The target was TsaE, a tRNA threonylcarbamoyladenosine biosynthesis protein from a Candidatus Saccharibacteria bacterium: MKVINSADEMKAFGARVGLLARGGEMIELIGDVGTGKTTFTKGLGAGLQVDDDVQSPSFTISREYAARDGLELHHYDFYRLNDPGVVKYELAESIANPQAVTVVEWGETARDVLPADRISFVFRYGPESDIRQCEITIPEKYNYLKEIDQ

The starting design was a 69-residue minibinder: GEKEALAAKLREMAGDPAYTDEEILQEIRESPLSTDDQLDAINQVADRVKGNPRMIRRLLKAYKAIFAQ

Modelled complex:
């Protein structure tokens, strides 16, 4: 379990993942509102050298960003959906794309589309207001990311 | 019912290149259904035609446009 002491530290944590990403990663972000999922994803975008400001997709459901080295950041947010519906087919295409780093927030309703061997970050509130806790799961296929789990 | 009638029409339209994507959107918007039922009708068609990538892309475009309004 990793302890994150501030929003800046959360962004730095995301940026470490973005710097190490090679394309093809499937990342699920799990946690309640305000636990830092979007802040992490802004950091991830910075590490991937995304040109635009990364924002929660919210009403657009998903956003795609051009990143370094021909990579792409594909960011999904199912918060407003009871059922992923037709969007599950778009998500499946992102997951299969070797140039895409795919990040899913609020993915419970789409869990059956997510590959079992996915990267998982579970964020929780810590004992103090700025403190967050993160449980990190990194499958063997992404072993080059294991150093982020300190 | 109204939702199934819309789904049947959307399947016809999405499978026929003579219909534009704007015409598909207009058909949905003119339906007497709630937004939730409009989205559900699109999802019903998508599940039936999931083996046809062209139809899925057209339905996805409509879905996102309705969802964002």
């Amino acid at each position: 379990m990793k302890v994150i002491n501030s929003a800046d530290e959360m962004k730095a944590f995301g940026a470490r993942v973005g710097l190490l990403a090679r394309g093809g990663e499937m990342i699920e972000l799990i946690g309640d509102v305000g636990t830092g999922k979007t802040t992490f994803t802004k950091g991830l975008g910075a590490g991937l050298q995304v040109d635009d400001d990364v924002q929660s997709p919210s009403f657009t459901i998903s956003r795609e960003y051009a990143a370094r080295d021909g990579l792409e950041l594909h960011h999904y947010d199912f918060y407003r959906l009871n059922d992923p519906g037709v969007v599950k087919y778009e998500l499946a295409e992102s997951i299969a794309n070797p140039q895409a780093v795919t990040v899913v927030e609020w993915g419970e309703t789409a869990r059956d589309v997510l590959p079992a061997d996915r990267i998982s970050f579970v964020f929780r509130y810590g004992p103090e207001s700025d403190i967050r806790q993160c449980e990190i799961t990194i499958p063997e296929k992404y072993n080059y990311l294991k150093e982020i789990d300190q | 019912g109204e939702k199934e009638a819309l789904a049947a029409k959307l399947r016809e339209m999405a499978g026929d290149p003579a219909y534009t994507d704007e015409e598909i959107l207009q058909e949905i918007r003119e339906s007497p259904l709630s937004t939730d039922d409009q989205l559900d009708a699109i999802n019903q068609v998508a599940d039936r035609v999931k083996g046809n990538p062209r139809m899925i892309r057209r339905l996805l475009k409509a879905y996102k446009a309705i969802f964002a309004q």

All structures and binding effects described here were computed rather than measured.

The target site combined a hydrophobic patch (Phe59, Ile61, Leu81, Val86 and Val87) with neighboring polar and charged groups. Binder helix 4 covered the patch with Leu60, Tyr63 and Phe67, while its Lys64 formed a hydrogen bond to target Ser62 and a salt bridge to target Glu90. On binder helix 3, Asn43 hydrogen-bonded to the backbone of target Val86, and Asp47 engaged target Lys88 and Tyr89. Binder Ala46, Lys50 and Ile56 also lay against that tyrosine.

## Variant 1

The replacement p.Ile56Pro was predicted to reduce binding relative to the starting design. In binder helix 4, Ile56 had rested against target Tyr89, but the proline variant could not be placed reliably. Proline lacks a backbone amide hydrogen and may have distorted the helix while removing useful packing.

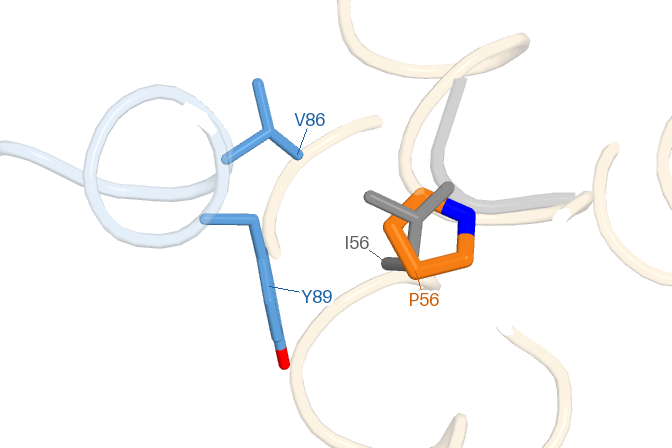
Binder p.Ile56Pro near target Val86 and Tyr89, with the old side chain in gray, the new one in orange and target residues in blue. These views use one predicted model apiece and draw its polar contacts as dashes; only those that persist from model to model count as bonds in the text.

## Variant 2

The binder with p.Asn43Lys and p.Phe67Tyr was expected to bind less avidly than the working design, still the starting sequence. Binder Asn43 had contacted target Gly85 and Val86, and binder Phe67 had covered target Phe59, Ile61, Arg80 and Leu81. No dependable complex emerged, and the effects of the added charge and the added hydroxyl could not be separated.

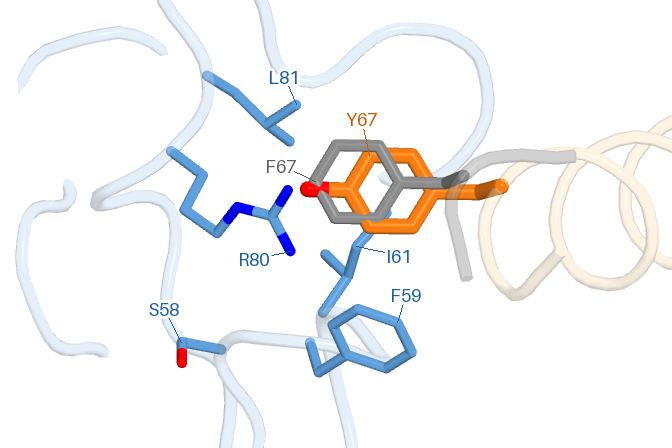
Binder p.Phe67Tyr with target Phe59, Ile61, Arg80 and Leu81.

## Variant 3

The model suggested that p.Asn43Glu left affinity lower than before. The binding geometry became uncertain. Glutamate is longer than asparagine and, when charged, cannot donate a side-chain hydrogen bond, so it may have been a poor partner for the target backbone at Gly85 and Val86.

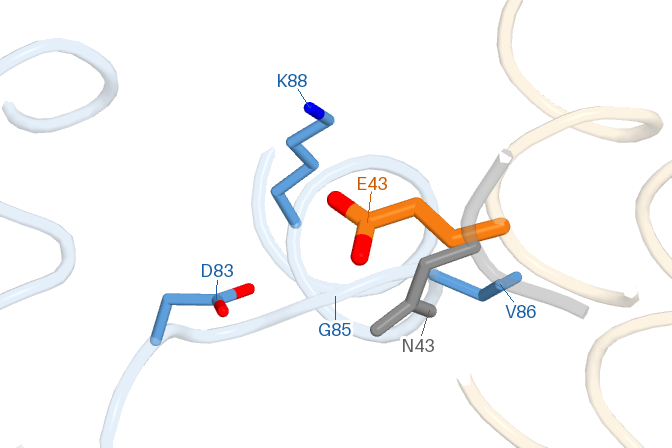
Binder p.Asn43Glu with target Asp83, Gly85, Val86 and Lys88.

## Variant 4

Relative to the working design, p.Arg57Ile, p.Leu59Phe and p.Phe67Tyr made a poorer predicted binder. Of these helix 4 positions, only 67 had been in steady contact with the target. A hydroxyl there may have suited the hydrophobic patch badly, but with simultaneous replacements and no trustworthy pose, the cause remained open.

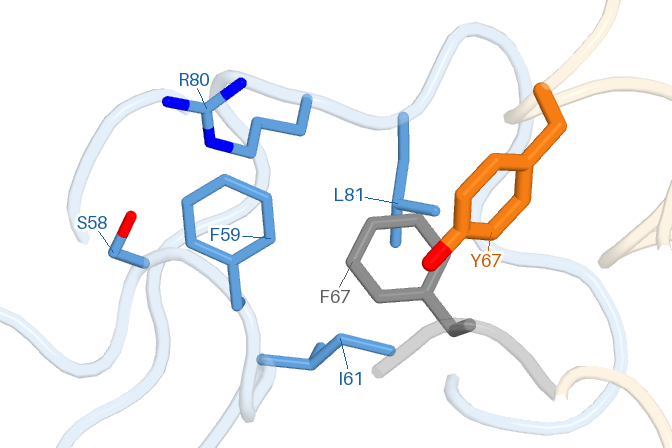
Binder p.Phe67Tyr, overlaid on the earlier design's pose, with target Phe59, Ile61, Arg80 and Leu81.

## Variant 5

For p.Leu60Ala, the prediction was enhanced binding. Leucine in binder helix 4 had touched target Val86, Val87 and Glu90, and alanine retained Val86 and Glu90. Elsewhere, binder Pro53 reached target Glu93, while binder Asp47 lost its salt bridge to target Lys88. The smaller side chain may have let the helix settle more comfortably against the target. This variant became the working design.

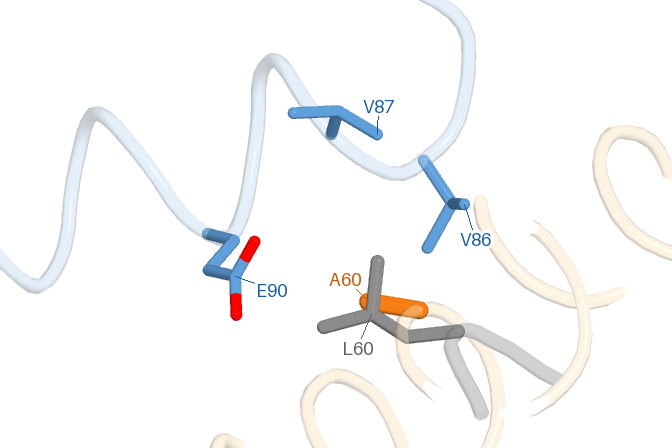
Binder p.Leu60Ala with target Val86, Val87 and Glu90.

## Variant 6

With p.Ile42Lys, the binder was expected to bind far less avidly than the working design. Ile42 in binder helix 3 had only grazed target Val86, and the variant had no well-defined placement. So slight a contact did not explain the loss; the charge may instead have disturbed the binder's own hydrophobic packing.

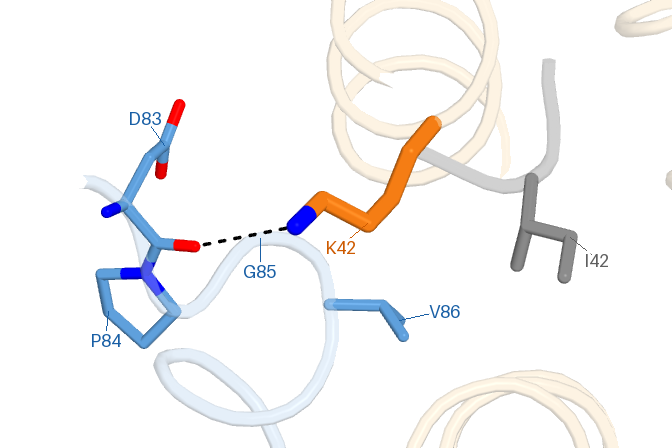
Binder p.Ile42Lys with target Asp83, Pro84, Gly85 and Val86.

## Variant 7

The model suggested that p.Glu27Lys with p.Asp47Glu raised affinity. Position 27, in binder helix 2, had no stable target contact before or after. Binder Glu47 kept the hydrogen bond to target Tyr89 and also packed against it, plausibly through its extra methylene, although neither replacement was tested alone. Both were carried forward.

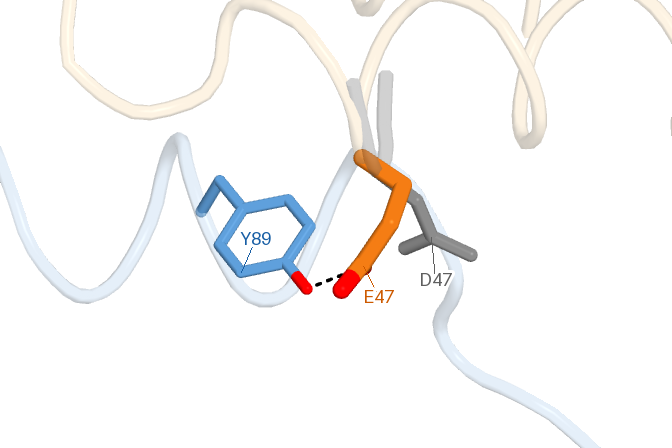
Binder p.Asp47Glu with target Tyr89.

## Variant 8

Compared with the working design, p.Lys27Glu, p.Glu47Asp and p.Phe67Tyr gave a poorer predicted binder. Binder position 27 remained out of contact, and Asp47 hydrogen-bonded to target Tyr89 without the added packing. Binder Tyr67 kept target Ile61 and Leu81 but exchanged Arg80 for Phe59. Because the two reversions undid the preceding gain, the decline could not be assigned to tyrosine.

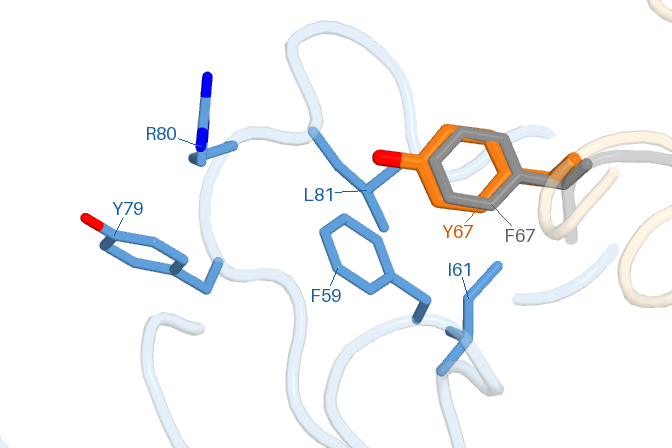
Binder p.Phe67Tyr with target Phe59, Ile61, Tyr79, Arg80 and Leu81.

## Variant 9

The replacement p.Asn52Ser was predicted to leave binding about the same. Neither small polar residue made a lasting target contact from this binder loop, consistent with a tolerant position. The working design kept asparagine.

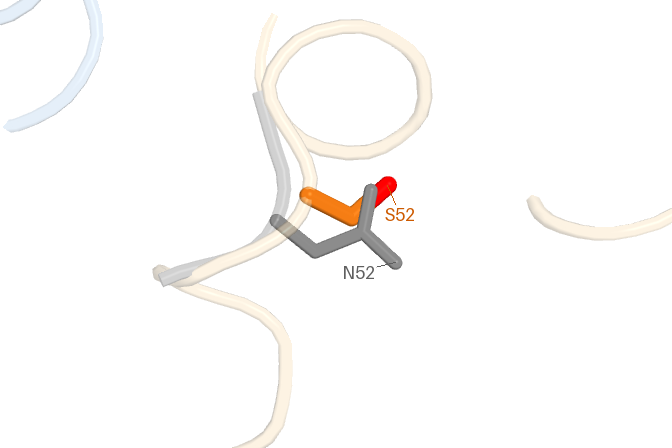
Binder p.Asn52Ser, with no target residue near enough to be drawn.

## Variant 10

The binder carrying p.Leu59His and p.Lys64Ile was expected to bind much less avidly. Binder Leu59 had merely brushed target Val86, whereas binder Lys64 had lain against target Ile61 and Val87 and bonded with Ser62 and Glu90. Isoleucine could supply neither the hydrogen bond nor the salt bridge. That was a plausible cause, but the complex was not reliably modelled and histidine may have contributed.

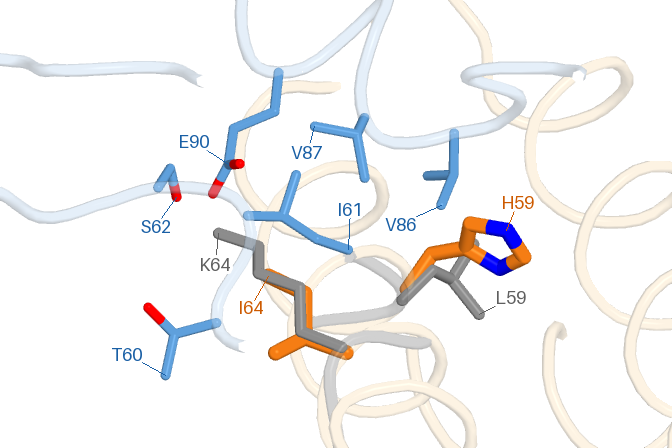
Binder p.Lys64Ile and p.Leu59His, overlaid on the earlier design's pose, with target Ile61, Ser62, Val86, Val87 and Glu90.

## Variant 11

The model suggested that p.Gly1Ser, p.Arg48Lys and p.Tyr63Phe left affinity higher than before. Binder positions 1 and 48 made no persistent target contact in either form. In helix 4, Phe63 kept tyrosine's contacts with target Ile61, Val86 and Val87 and added Leu81. Binder Ala68 also reached target Phe59, while binder Ala46 lost target Tyr89. Removing the hydroxyl may have improved the ring's fit to the hydrophobic patch, though that effect was not isolated. All three replacements entered the working design.

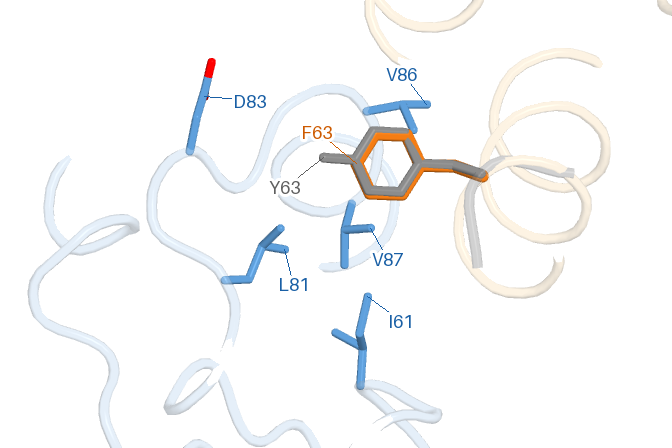
Binder p.Tyr63Phe with target Ile61, Leu81, Val86 and Val87.

## Variant 12

Relative to the working design, p.Pro53Tyr and p.Phe63Met made a far poorer predicted binder. Binder Tyr53 still touched target Glu93, but Met63 kept only target Val86 and Val87, losing Ile61 and Leu81. Binder Ala68 lost target Phe59, while binder Ala46 and Lys64 gained target Tyr89 and Val87, respectively. A flexible methionine may have covered the patch less well than a ring, although the change at position 53 could also have mattered.

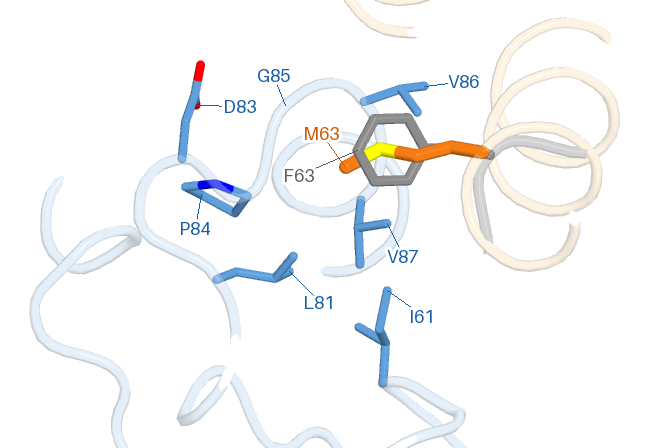
Binder p.Phe63Met with target Ile61, Leu81, Val86 and Val87.

## Variant 13

For p.Met55Lys, p.Ala60Leu and p.Phe67Leu, the prediction was greatly reduced binding. Binder position 55 stayed out of contact, Leu60 regained target Val87, and Leu67 lost target Arg80. Binder Glu47 traded packing against target Tyr89 for a salt bridge to Lys88, and binder Pro53 and Ile56 lost target Glu93 and Glu90, respectively. This partly reversed the shifts in variant 5, suggesting that bulk at position 60 displaced the helix, though its share of the loss was unknown.

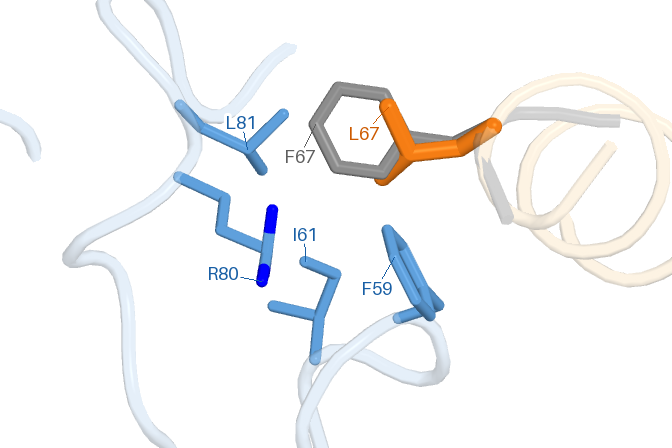
Binder p.Phe67Leu with target Phe59, Ile61, Arg80 and Leu81.

## Variant 14

With p.Ile56Leu, p.Ala60Ile and p.Phe63Thr, the binder was expected to bind far less avidly. Binder Leu56 retained target Tyr89 but lost Val86 and Glu90, while binder Ile60 kept alanine's partners. Binder Thr63 only skimmed target Val86 and Val87. Packing by binder Glu47, Pro53 and Ala68 was also lost, although Glu47 gained a salt bridge to target Lys88. Threonine was probably too small and polar for the patch, but any of these helix 4 changes could have contributed.

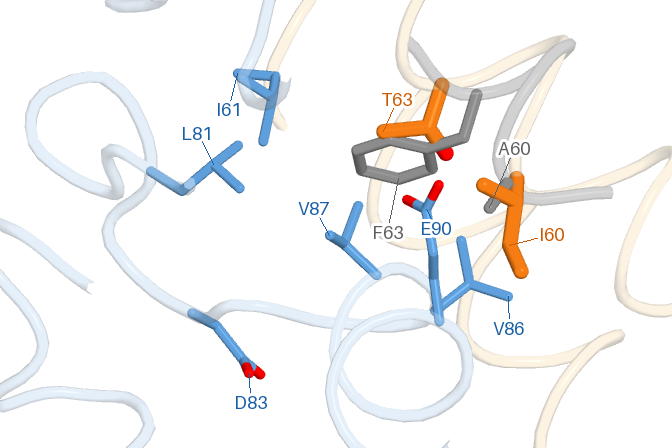
Binder p.Phe63Thr and p.Ala60Ile with target Ile61, Leu81, Val86, Val87 and Glu90.

## Variant 15

The model suggested that p.Ala41Phe with p.Phe67Leu left affinity much lower. Position 41 in binder helix 3 had no steady target contact either way, and binder Leu67 again lost target Arg80. Binder Phe63 lost target Ile61 and Leu81, and Glu47 stopped packing against target Tyr89, though binder Lys64 gained target Val87. Either the missing ring at 67 or the added bulk at 41 could have shifted the interface.

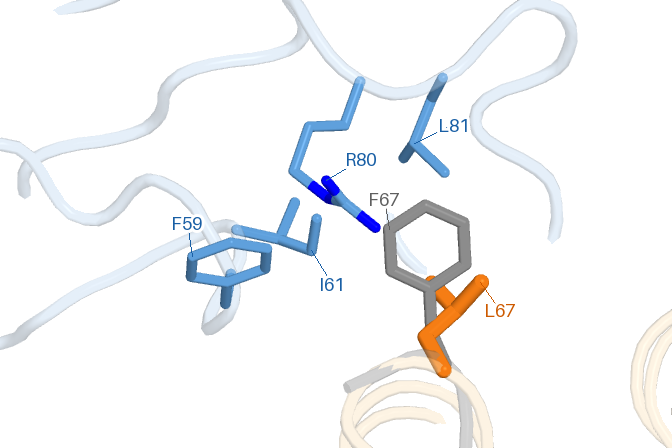
Binder p.Phe67Leu with target Phe59, Ile61, Arg80 and Leu81.

## Variant 16

Against the working design, p.Asn43Asp gave a poorer predicted binder. Aspartate preserved both the packing against target Gly85 and the hydrogen bond to the Val86 backbone, so the contacts did not explain the result. A charged carboxylate may have been costlier to remove from water than a neutral amide.

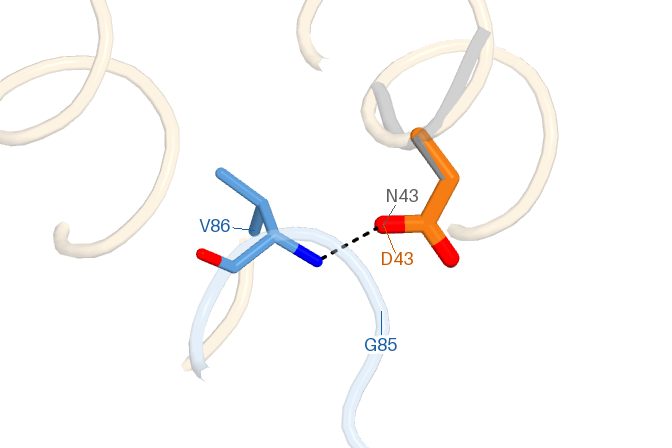
Binder p.Asn43Asp with target Gly85 and Val86.

## Variant 17

The pair p.Asn43Thr and p.Glu47Met was predicted to reduce binding sharply. The original helix 3 residues had hydrogen-bonded to target Val86 and Tyr89, respectively, and the variant yielded no credible pose. Branched threonine may have fitted the target backbone poorly, and methionine lacked the carboxylate that had engaged the tyrosine. The two effects were not separable.

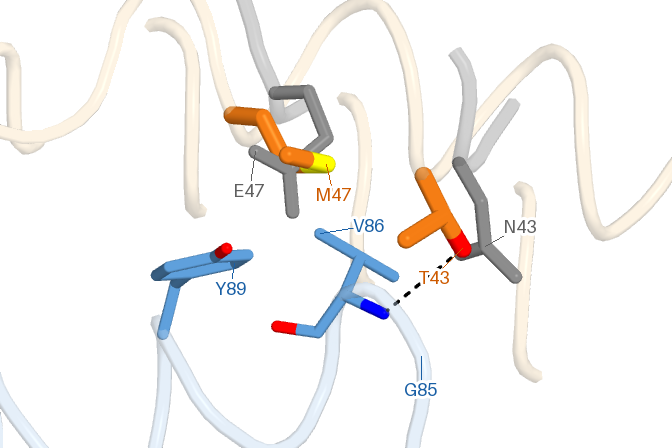
Binder p.Asn43Thr and p.Glu47Met with target Gly85, Val86 and Tyr89.

## Variant 18

The binder with p.Ile42Val, p.Asn43Ser and p.Leu59Trp was expected to bind much less avidly. Binder positions 42 and 59 still grazed target Val86, and Ser43 kept asparagine's interactions, so local contacts offered no explanation. Binder Ile56 and Ala60, however, exchanged target Val86 for Glu93 and Val87, respectively, and packing against target Tyr89 passed from binder Glu47 to Ala46. The altered side-chain sizes may have repositioned the helices.

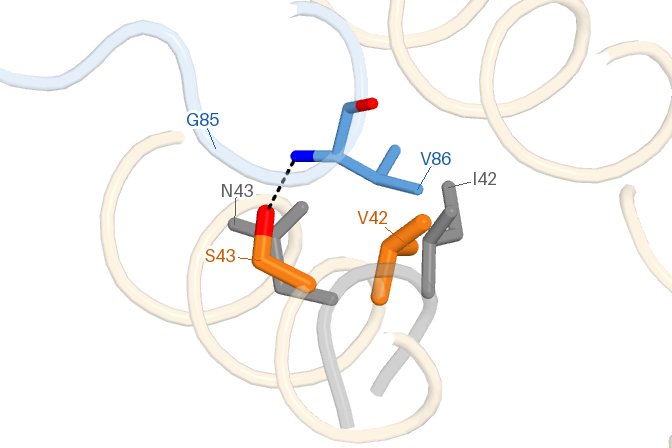
Binder p.Asn43Ser and p.Ile42Val with target Gly85 and Val86.

## Final design and target preferences

Variant 11 was the best design overall, with far better predicted binding than the start. It carried p.Gly1Ser, p.Glu27Lys, p.Asp47Glu, p.Arg48Lys, p.Leu60Ala and p.Tyr63Phe, and its interface was modelled with confidence.

Final sequence: SEKEALAAKLREMAGDPAYTDEEILQKIRESPLSTDDQLDAINQVAEKVKGNPRMIRRLAKAFKAIFAQ

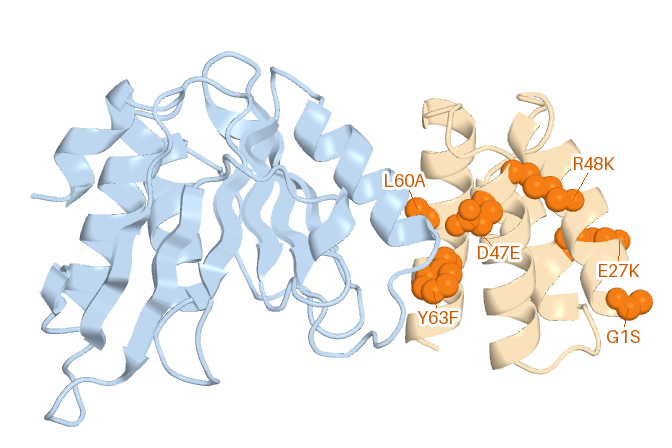
The whole final complex, with the target in pale blue, the binder in pale orange and side chains that differ from the start as orange spheres.

On binder helix 4, the predictions favored phenylalanine at 63, over target Ile61, Leu81, Val86 and Val87, and at 67, against target Ile61, Arg80 and Leu81. They also favored a small alanine at 60, a hydrophobic isoleucine at 56, and a lysine at 64 to reach target Ser62 and Glu90. On helix 3, they favored a neutral asparagine at 43 for the target Val86 backbone and a glutamate at 47 for target Tyr89. Single replacements supported the preferences at 43, 56 and 60, whereas the others rested on combined changes.

The predictions argued against proline at binder position 56, lysine at 42, acidic residues at 43 and bulk at 60. Variants that removed the ring at 63 or 67, placed tyrosine at 67 or replaced Leu59 also fared worse, always alongside other changes. A salt bridge to target Lys88 appeared dispensable, and the best predicted binder lacked it.